A methionine on a helix of the target, a glutaredoxin family protein from Psychrobacter, lay against a cluster of isoleucines from the starting nanobody. All structures and binding effects described here came from computation rather than experiment.

Target sequence: MYDDNIEVLRARVIAASTSLNSTENNNQWWLLGTSGCHLCDIAEQILAQFQSVQPITYQNVDIAEFDEALMMDFATSIPVILTPSKRLDYPFSVMDLQQLLAHN

Starting nanobody: QVQLVETGGGLVQAGGSLRLSCAASGNISSLNRMGWYRQAPGKQRELVAAIKRSGSTRYADSVQGRFTISRDNAKNAVYLQMNSLTPEDTAVYFCNAIRIDRSSGPPIYPYWGQGTQVTVSS

Co-folded model of the target and the binder:
Amino acid sequence: MYDDNIEVLRARVIAASTSLNSTENNNQWWLLGTSGCHLCDIAEQILAQFQSVQPITYQNVDIAEFDEALMMDFATSIPVILTPSKRLDYPFSVMDLQQLLAHN
Amino acid sequence: QVQLVETGGGLVQAGGSLRLSCAASGNISSLNRMGWYRQAPGKQRELVAAIKRSGSTRYADSVQGRFTISRDNAKNAVYLQMNSLTPEDTAVYFCNAIRIDRSSGPPIYPYWGQGTQVTVSS
């Protein structure tokens, strides 16, 4: 069952971001982060490893685009993976990504 | 620890140009977003333009194509070039910066300048 909070959160992110393609389906994974975030760079490396074995795509989203209230939802947690149904906060491994892809 | 001081405001005729400058007392290269907001009498403060640490920019629809935000890390400054000004652009313009650091408390540090008046006469 999808978490109702995630659907609301994704809608807020779309509204607050200019980096998301307005014509793109809401089925993509997003990696929420910002520039100068060392852990966000590590998360990109983990996602690259996962992509070598699973054909997923994701888009980087810079939380610096958000209003301050929405930034606060993520500022202590980035990097965060936000899927259409789940939120996954760092730390995470390739195994956690596999479980996320299986939708639980 | 960052202090922001705006300059370049003033009176200008419609169709004219102004360049606003925002000098920072700290190193702006680490700030995640810098930008300009404006507030006209009786209205809420609104975002005019922003530039992220990556260099990417965002503009309010009302200024797209007329205003350009830029950053000069060597001079520790952010600029707003305003062309084709109209009376609707009359407002106090504020420089703003945001630092995001997940390890600090608070993790979001907004900084504001004192504002500079821009008046566009017909």

Numbering runs sequentially along each chain, not by an antibody scheme. That methionine, target M71, met binder I98, I100 and I108 of CDR3, while CDR1 and CDR2 made more polar contacts around target S35 and E65. Each variant was made from the parent, meaning the best design so far.

I98V, in CDR3, was computed to be unfavorable. The isoleucine had rested on target M71, and with valine, one carbon smaller, the complex could not be modelled reliably. The shorter side chain may have left that nonpolar contact underfilled.

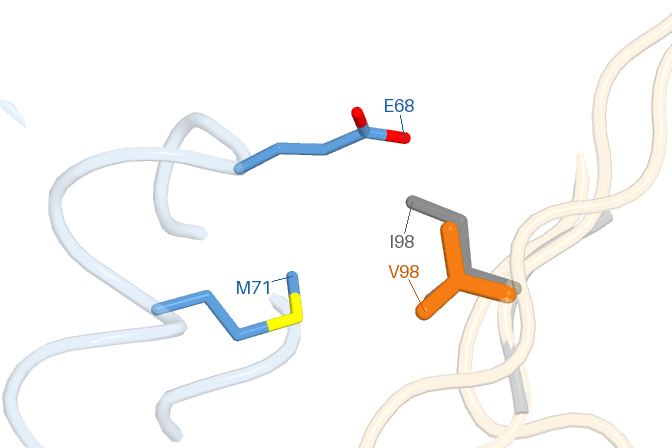
I98V near target E68 and M71, with the old side chain gray, the new one orange and target residues blue. Throughout, dashed lines are the polar contacts of just the one model drawn; the text follows the consensus of the predictions, so the two can differ.

S56R, in CDR2, was computed to be strongly unfavorable. The serine had no stable target contact to lose, and the arginine variant had no dependable placement, so the contacts did not explain the result.

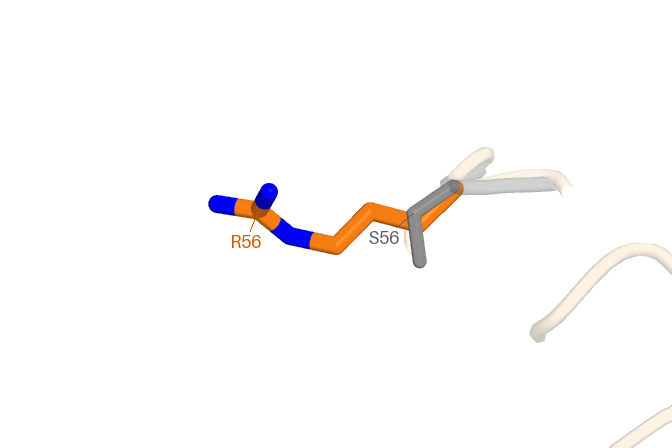
S56R laid onto the parent's pose, with no target residue close enough to draw.

G105R, in CDR3, was computed to be favorable and became part of the parent. Neither residue held a steady contact with the target. Replacing a flexible glycine may have restrained the loop, but the contacts gave no explanation.

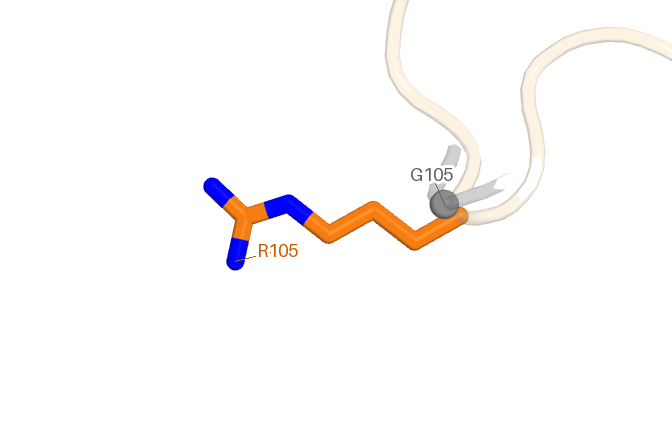
G105R, with no target residue close enough to draw.

Tried again with R105 present, S56R was computed to be unfavorable. Where serine had made no lasting contact, arginine only grazed target T18, S19 and E65, perhaps too lightly to repay the cost of confining a long, charged side chain.

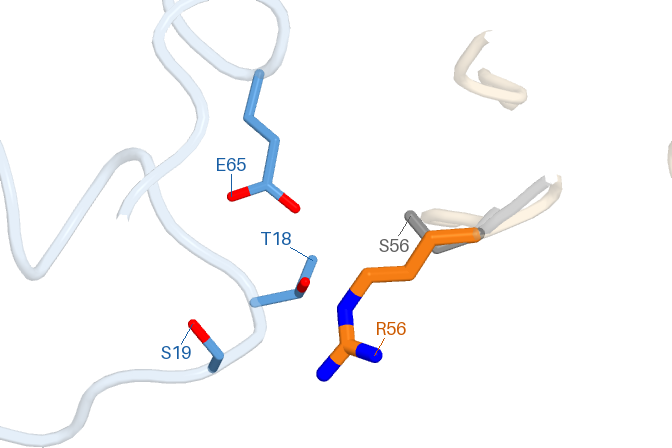
S56R beside target T18, S19 and E65.

For I98L, the computed effect was strongly unfavorable. Leucine matches isoleucine in size but branches differently, and no reliable complex emerged. Together with the valine result, this suggested that packing against target M71 depended on shape as well as hydrophobicity.

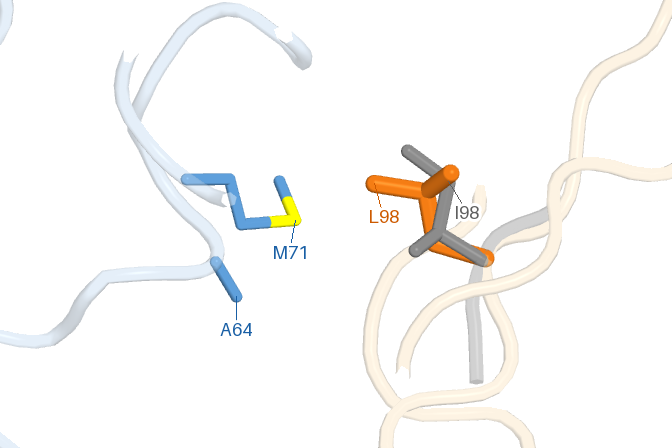
I98L laid onto the parent's pose, with target A64 and M71.

The CDR2 charge reversal R58E was computed to be unfavorable. Arginine had hydrogen-bonded to the backbone of target A16 and E65 and leaned on T18. Glutamate, which cannot donate such bonds, kept none of this. Binder R33 also lost its bond to target A64, and binder K52 its packing on target D62 and E65.

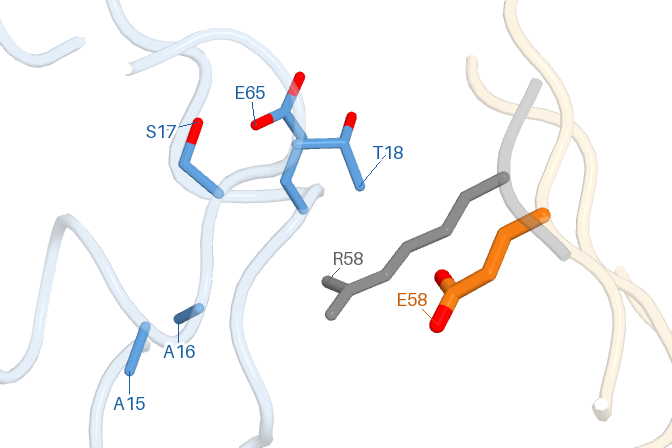
R58E with target A15, A16, S17, T18 and E65.

R53E, in the same loop, was also computed to be unfavorable. Packing on target S35 disappeared, and the nanobody docked differently. An added negative charge may have suited poorly a loop facing the acidic target D62 and E65.

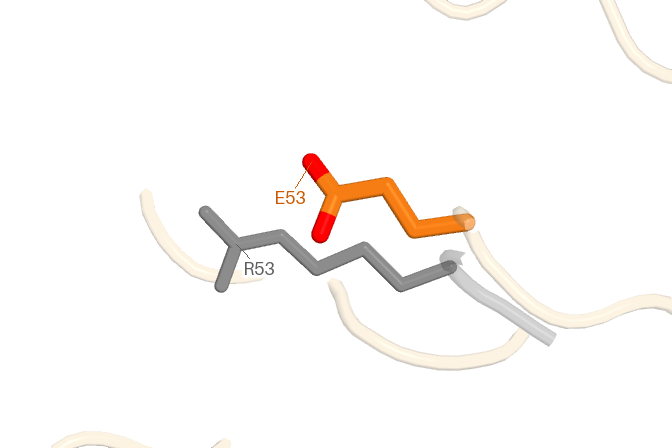
R53E, with the parent laid onto the new pose and no target residue close enough to draw.

In CDR3, P107D was computed to be strongly unfavorable. Proline had sat against helical target residues M72, A75 and T76, whereas the variant's placement was uncertain. Aspartate probably loosened the loop while bringing charge to a largely nonpolar patch.

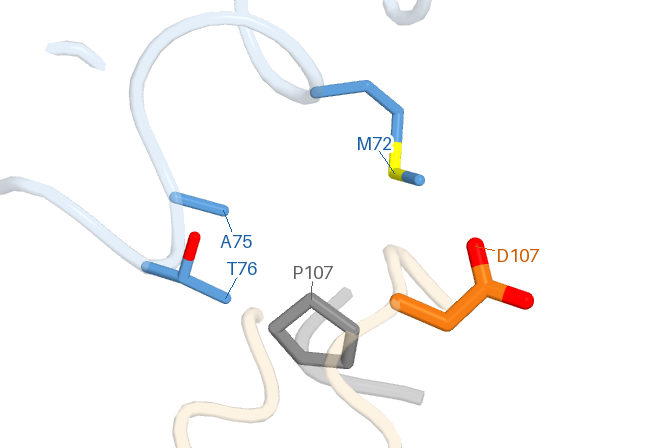
P107D with target M72, A75 and T76.

R33L/I100T, spanning CDR1 and CDR3, was computed to be strongly unfavorable. Binder R33 had hydrogen-bonded to the backbone of target A64 and F66, and binder I100 had covered target I63, A64 and M71. The pair removed both hydrogen-bond donors and nonpolar surface, leaving no trustworthy model, and neither mutation could be blamed alone.

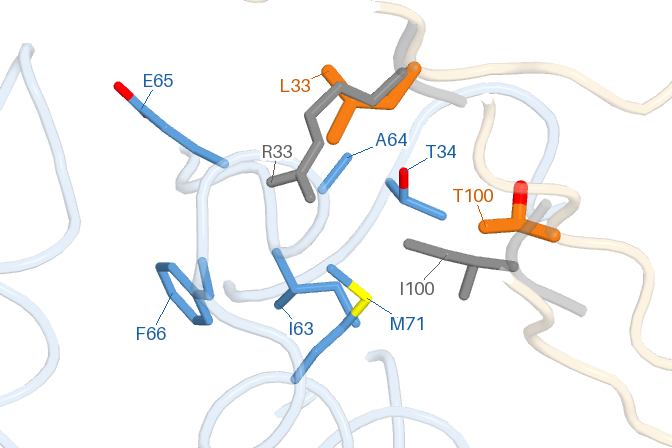
R33L/I100T laid onto the parent's pose, with target T34, I63, A64, E65, F66 and M71.

S54N/P110F was computed to be roughly neutral and was not kept. In CDR2, asparagine gave up the serine's faint contact with target S35, while in CDR3, phenylalanine turned a light touch on target E68 into packing. Binder K52 lost contact with target D62, and binder P107 with target M72, so gains and losses may have cancelled.

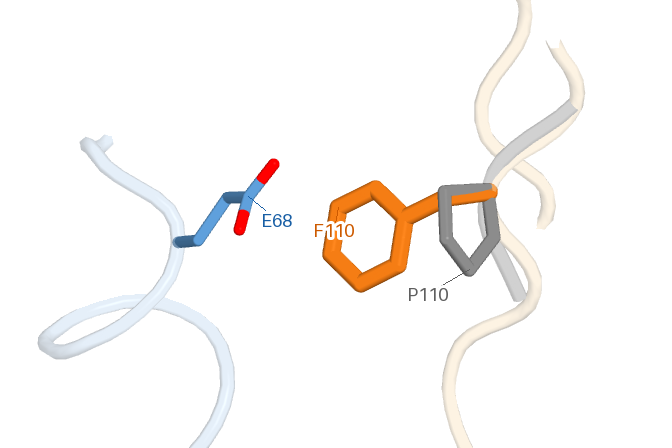
P110F beside target E68.

The CDR1 mutation N32L was computed to be strongly unfavorable. Asparagine had hydrogen-bonded to target T34 and the backbone of S35. Leucine has a similar size but no polar group, which plausibly explained why no convincing complex formed.

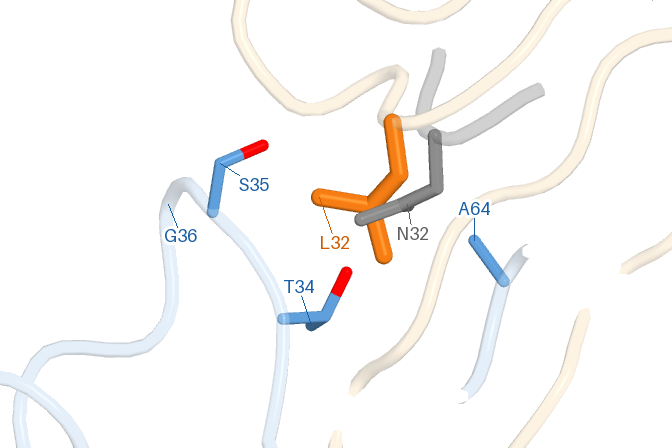
N32L with target T34, S35, G36 and A64.

Together, R33W/P107T were computed to be strongly unfavorable, and the binding arrangement became uncertain. Bulky tryptophan was unlikely to reproduce the arginine's bonds to the backbone of target A64 and F66, and threonine lacked the ring that had met target M72, A75 and T76. This variant could not separate the two effects.

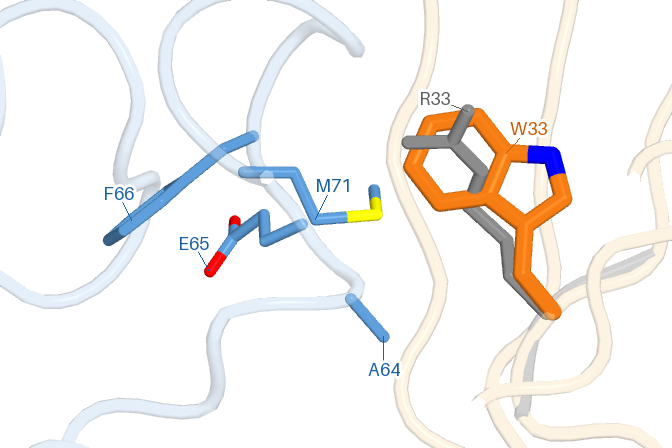
R33W laid onto the parent's pose, with target A64, E65, F66 and M71.

The computed effect of I98N/I108R was strongly unfavorable. Both CDR3 isoleucines had contacted target M71, with binder I108 also reaching target E68, M72 and A75. No reliable placement remained, possibly because polar side chains made poor partners for the methionines.

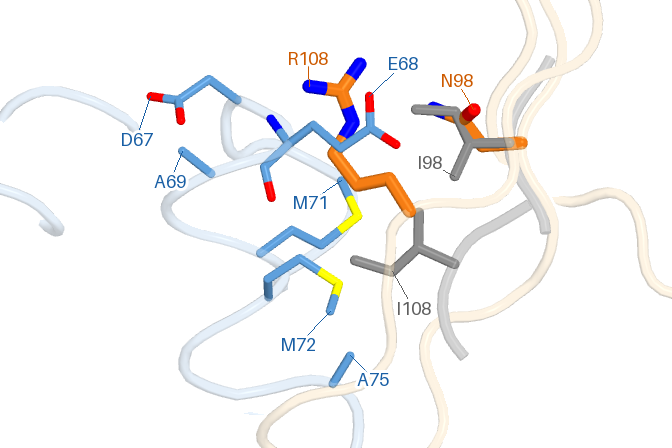
I98N/I108R laid onto the parent's pose, with target D67, E68, A69, M71, M72 and A75.

N32D was computed to be unfavorable. The bonds to target T34 and S35 vanished, and in a different docking arrangement the aspartate merely brushed target M72. Aspartate and leucine both lack the side-chain hydrogen-bond donor of asparagine, suggesting that this group mattered.

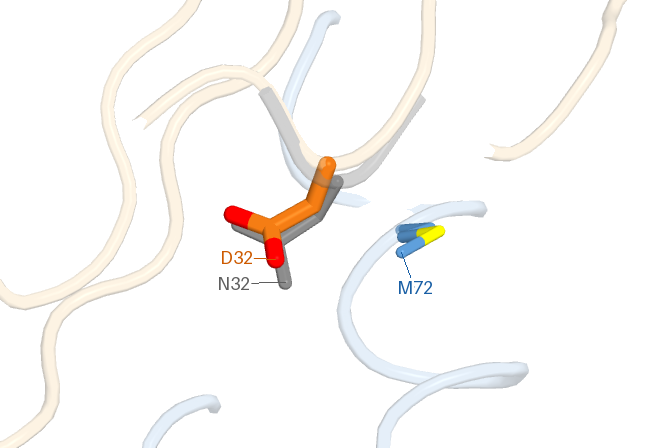
N32D near target M72, with the parent laid onto the new pose.

On its own, P107T was computed to be strongly unfavorable. The proline's fit against target M72, A75 and T76 gave way to an uncertain complex. Since uncharged threonine fared badly just as aspartate had, loss of the rigid ring seemed a better explanation than charge alone.

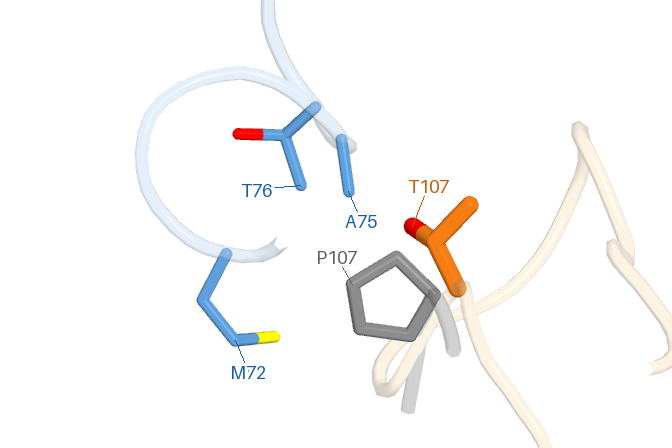
P107T laid onto the parent's pose, with target M72, A75 and T76.

K52F, in CDR2, was computed to be favorable and joined G105R in the parent. Lysine had packed against target D62 and E65 and formed a salt bridge with the latter. Phenylalanine instead lay against target A64 and E65, where its broad ring may have offered more than the charge pair had.

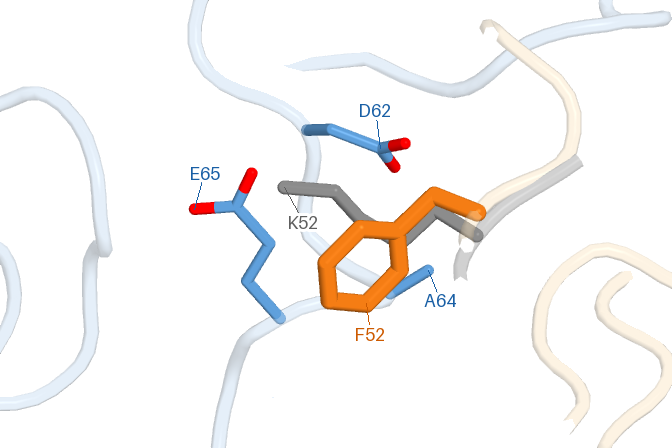
K52F with target D62, A64 and E65.

S56R/R58K was computed to be favorable, and both mutations were carried forward. Unlike serine, R56 hydrogen-bonded to target T18, packed against S19 and formed a salt bridge with E65. Binder K58 kept the bonds to the backbone of target A16 and E65 but no longer rested on T18. Because S56R had twice been unfavorable, its value probably depended on its neighbors: K52F may have freed target E65, and R58K may have made room at target T18. No variant isolated these contributions.

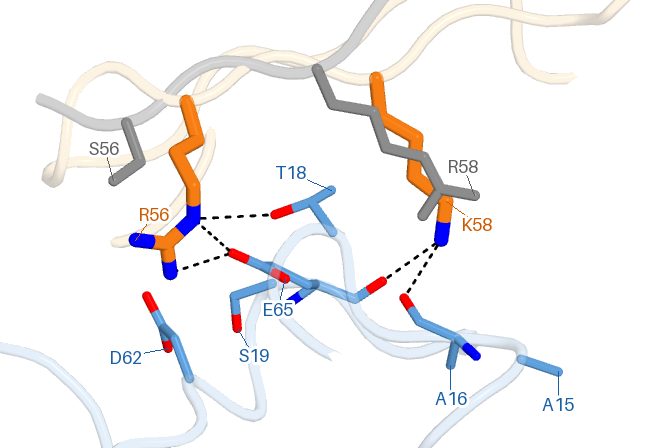
S56R/R58K with target A15, A16, T18, S19, D62 and E65.

On this parent, I108R was computed to be strongly unfavorable. Isoleucine had nestled against target M71, M72 and A75, whereas arginine held no stable contact, consistent with a nonpolar patch that accommodated charge poorly.

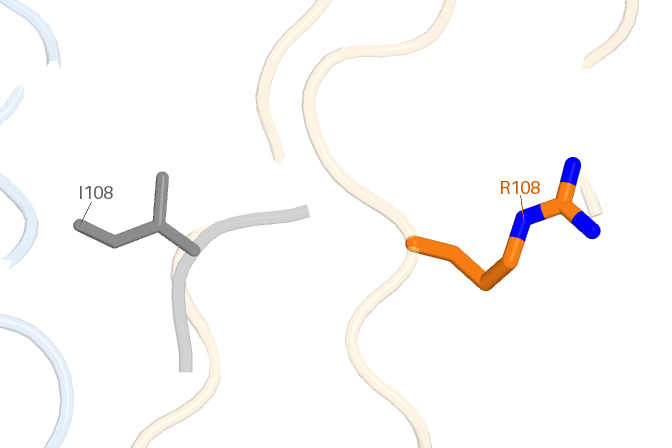
I108R, with the parent laid onto the new pose and no target residue close enough to draw.

I100M, in CDR3, was computed to be strongly unfavorable. Methionine met the same target residues, T34, I63, A64 and M71, so the local contacts did not explain the drop. Elsewhere, binder R56 lost its salt bridge with target E65, hinting that the unbranched side chain altered how the nanobody sat.

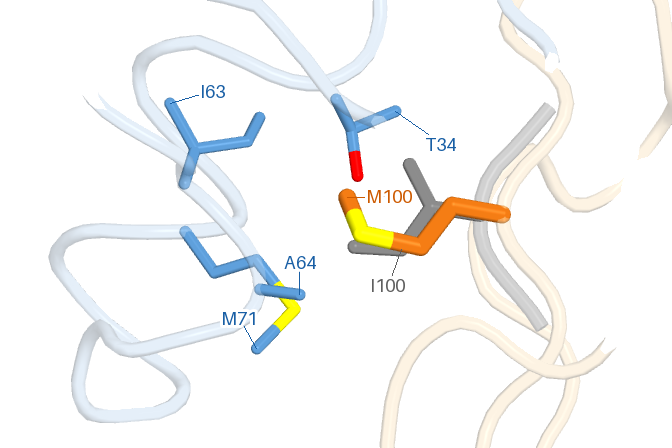
I100M with target T34, I63, A64 and M71.

The best design overall carried K52F/S56R/R58K/G105R. It was computed to be far more favorable than the start, and its interface was modelled with confidence.

Final nanobody: QVQLVETGGGLVQAGGSLRLSCAASGNISSLNRMGWYRQAPGKQRELVAAIFRSGRTKYADSVQGRFTISRDNAKNAVYLQMNSLTPEDTAVYFCNAIRIDRSSRPPIYPYWGQGTQVTVSS

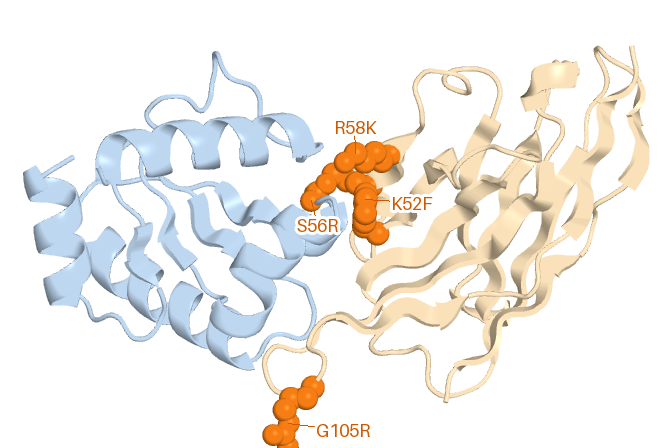
The final complex, with the target pale blue, the binder pale orange and the side chains of K52F/S56R/R58K/G105R as orange spheres.

Against this target, the predictions favored closely fitted nonpolar side chains in CDR3: isoleucines at binder 98, 100 and 108 around target M71, and proline at binder 107 against target A75 and T76. In CDR1 they favored hydrogen-bond donors, with N32 addressing target T34 and S35, and binder R33 the backbone of target A64 and F66, although R33 was never changed alone. Binder R102 contacted target L39, T76 and I78 but went untested, while arginine at binder 105 helped without a steady contact.

In CDR2, the predictions favored phenylalanine at 52 against target A64 and E65, arginine at binder 53 beside target S35, and binder R56 with K58 around target T18 and E65. They argued against acidic residues at binder 32, 53, 58 and 107, against arginine at 108, and against adding R56 without the neighboring changes. Even conservative replacements of the isoleucines at binder 98 and 100 were disfavored, suggesting that this surface called for a particular shape as much as a hydrophobic side chain.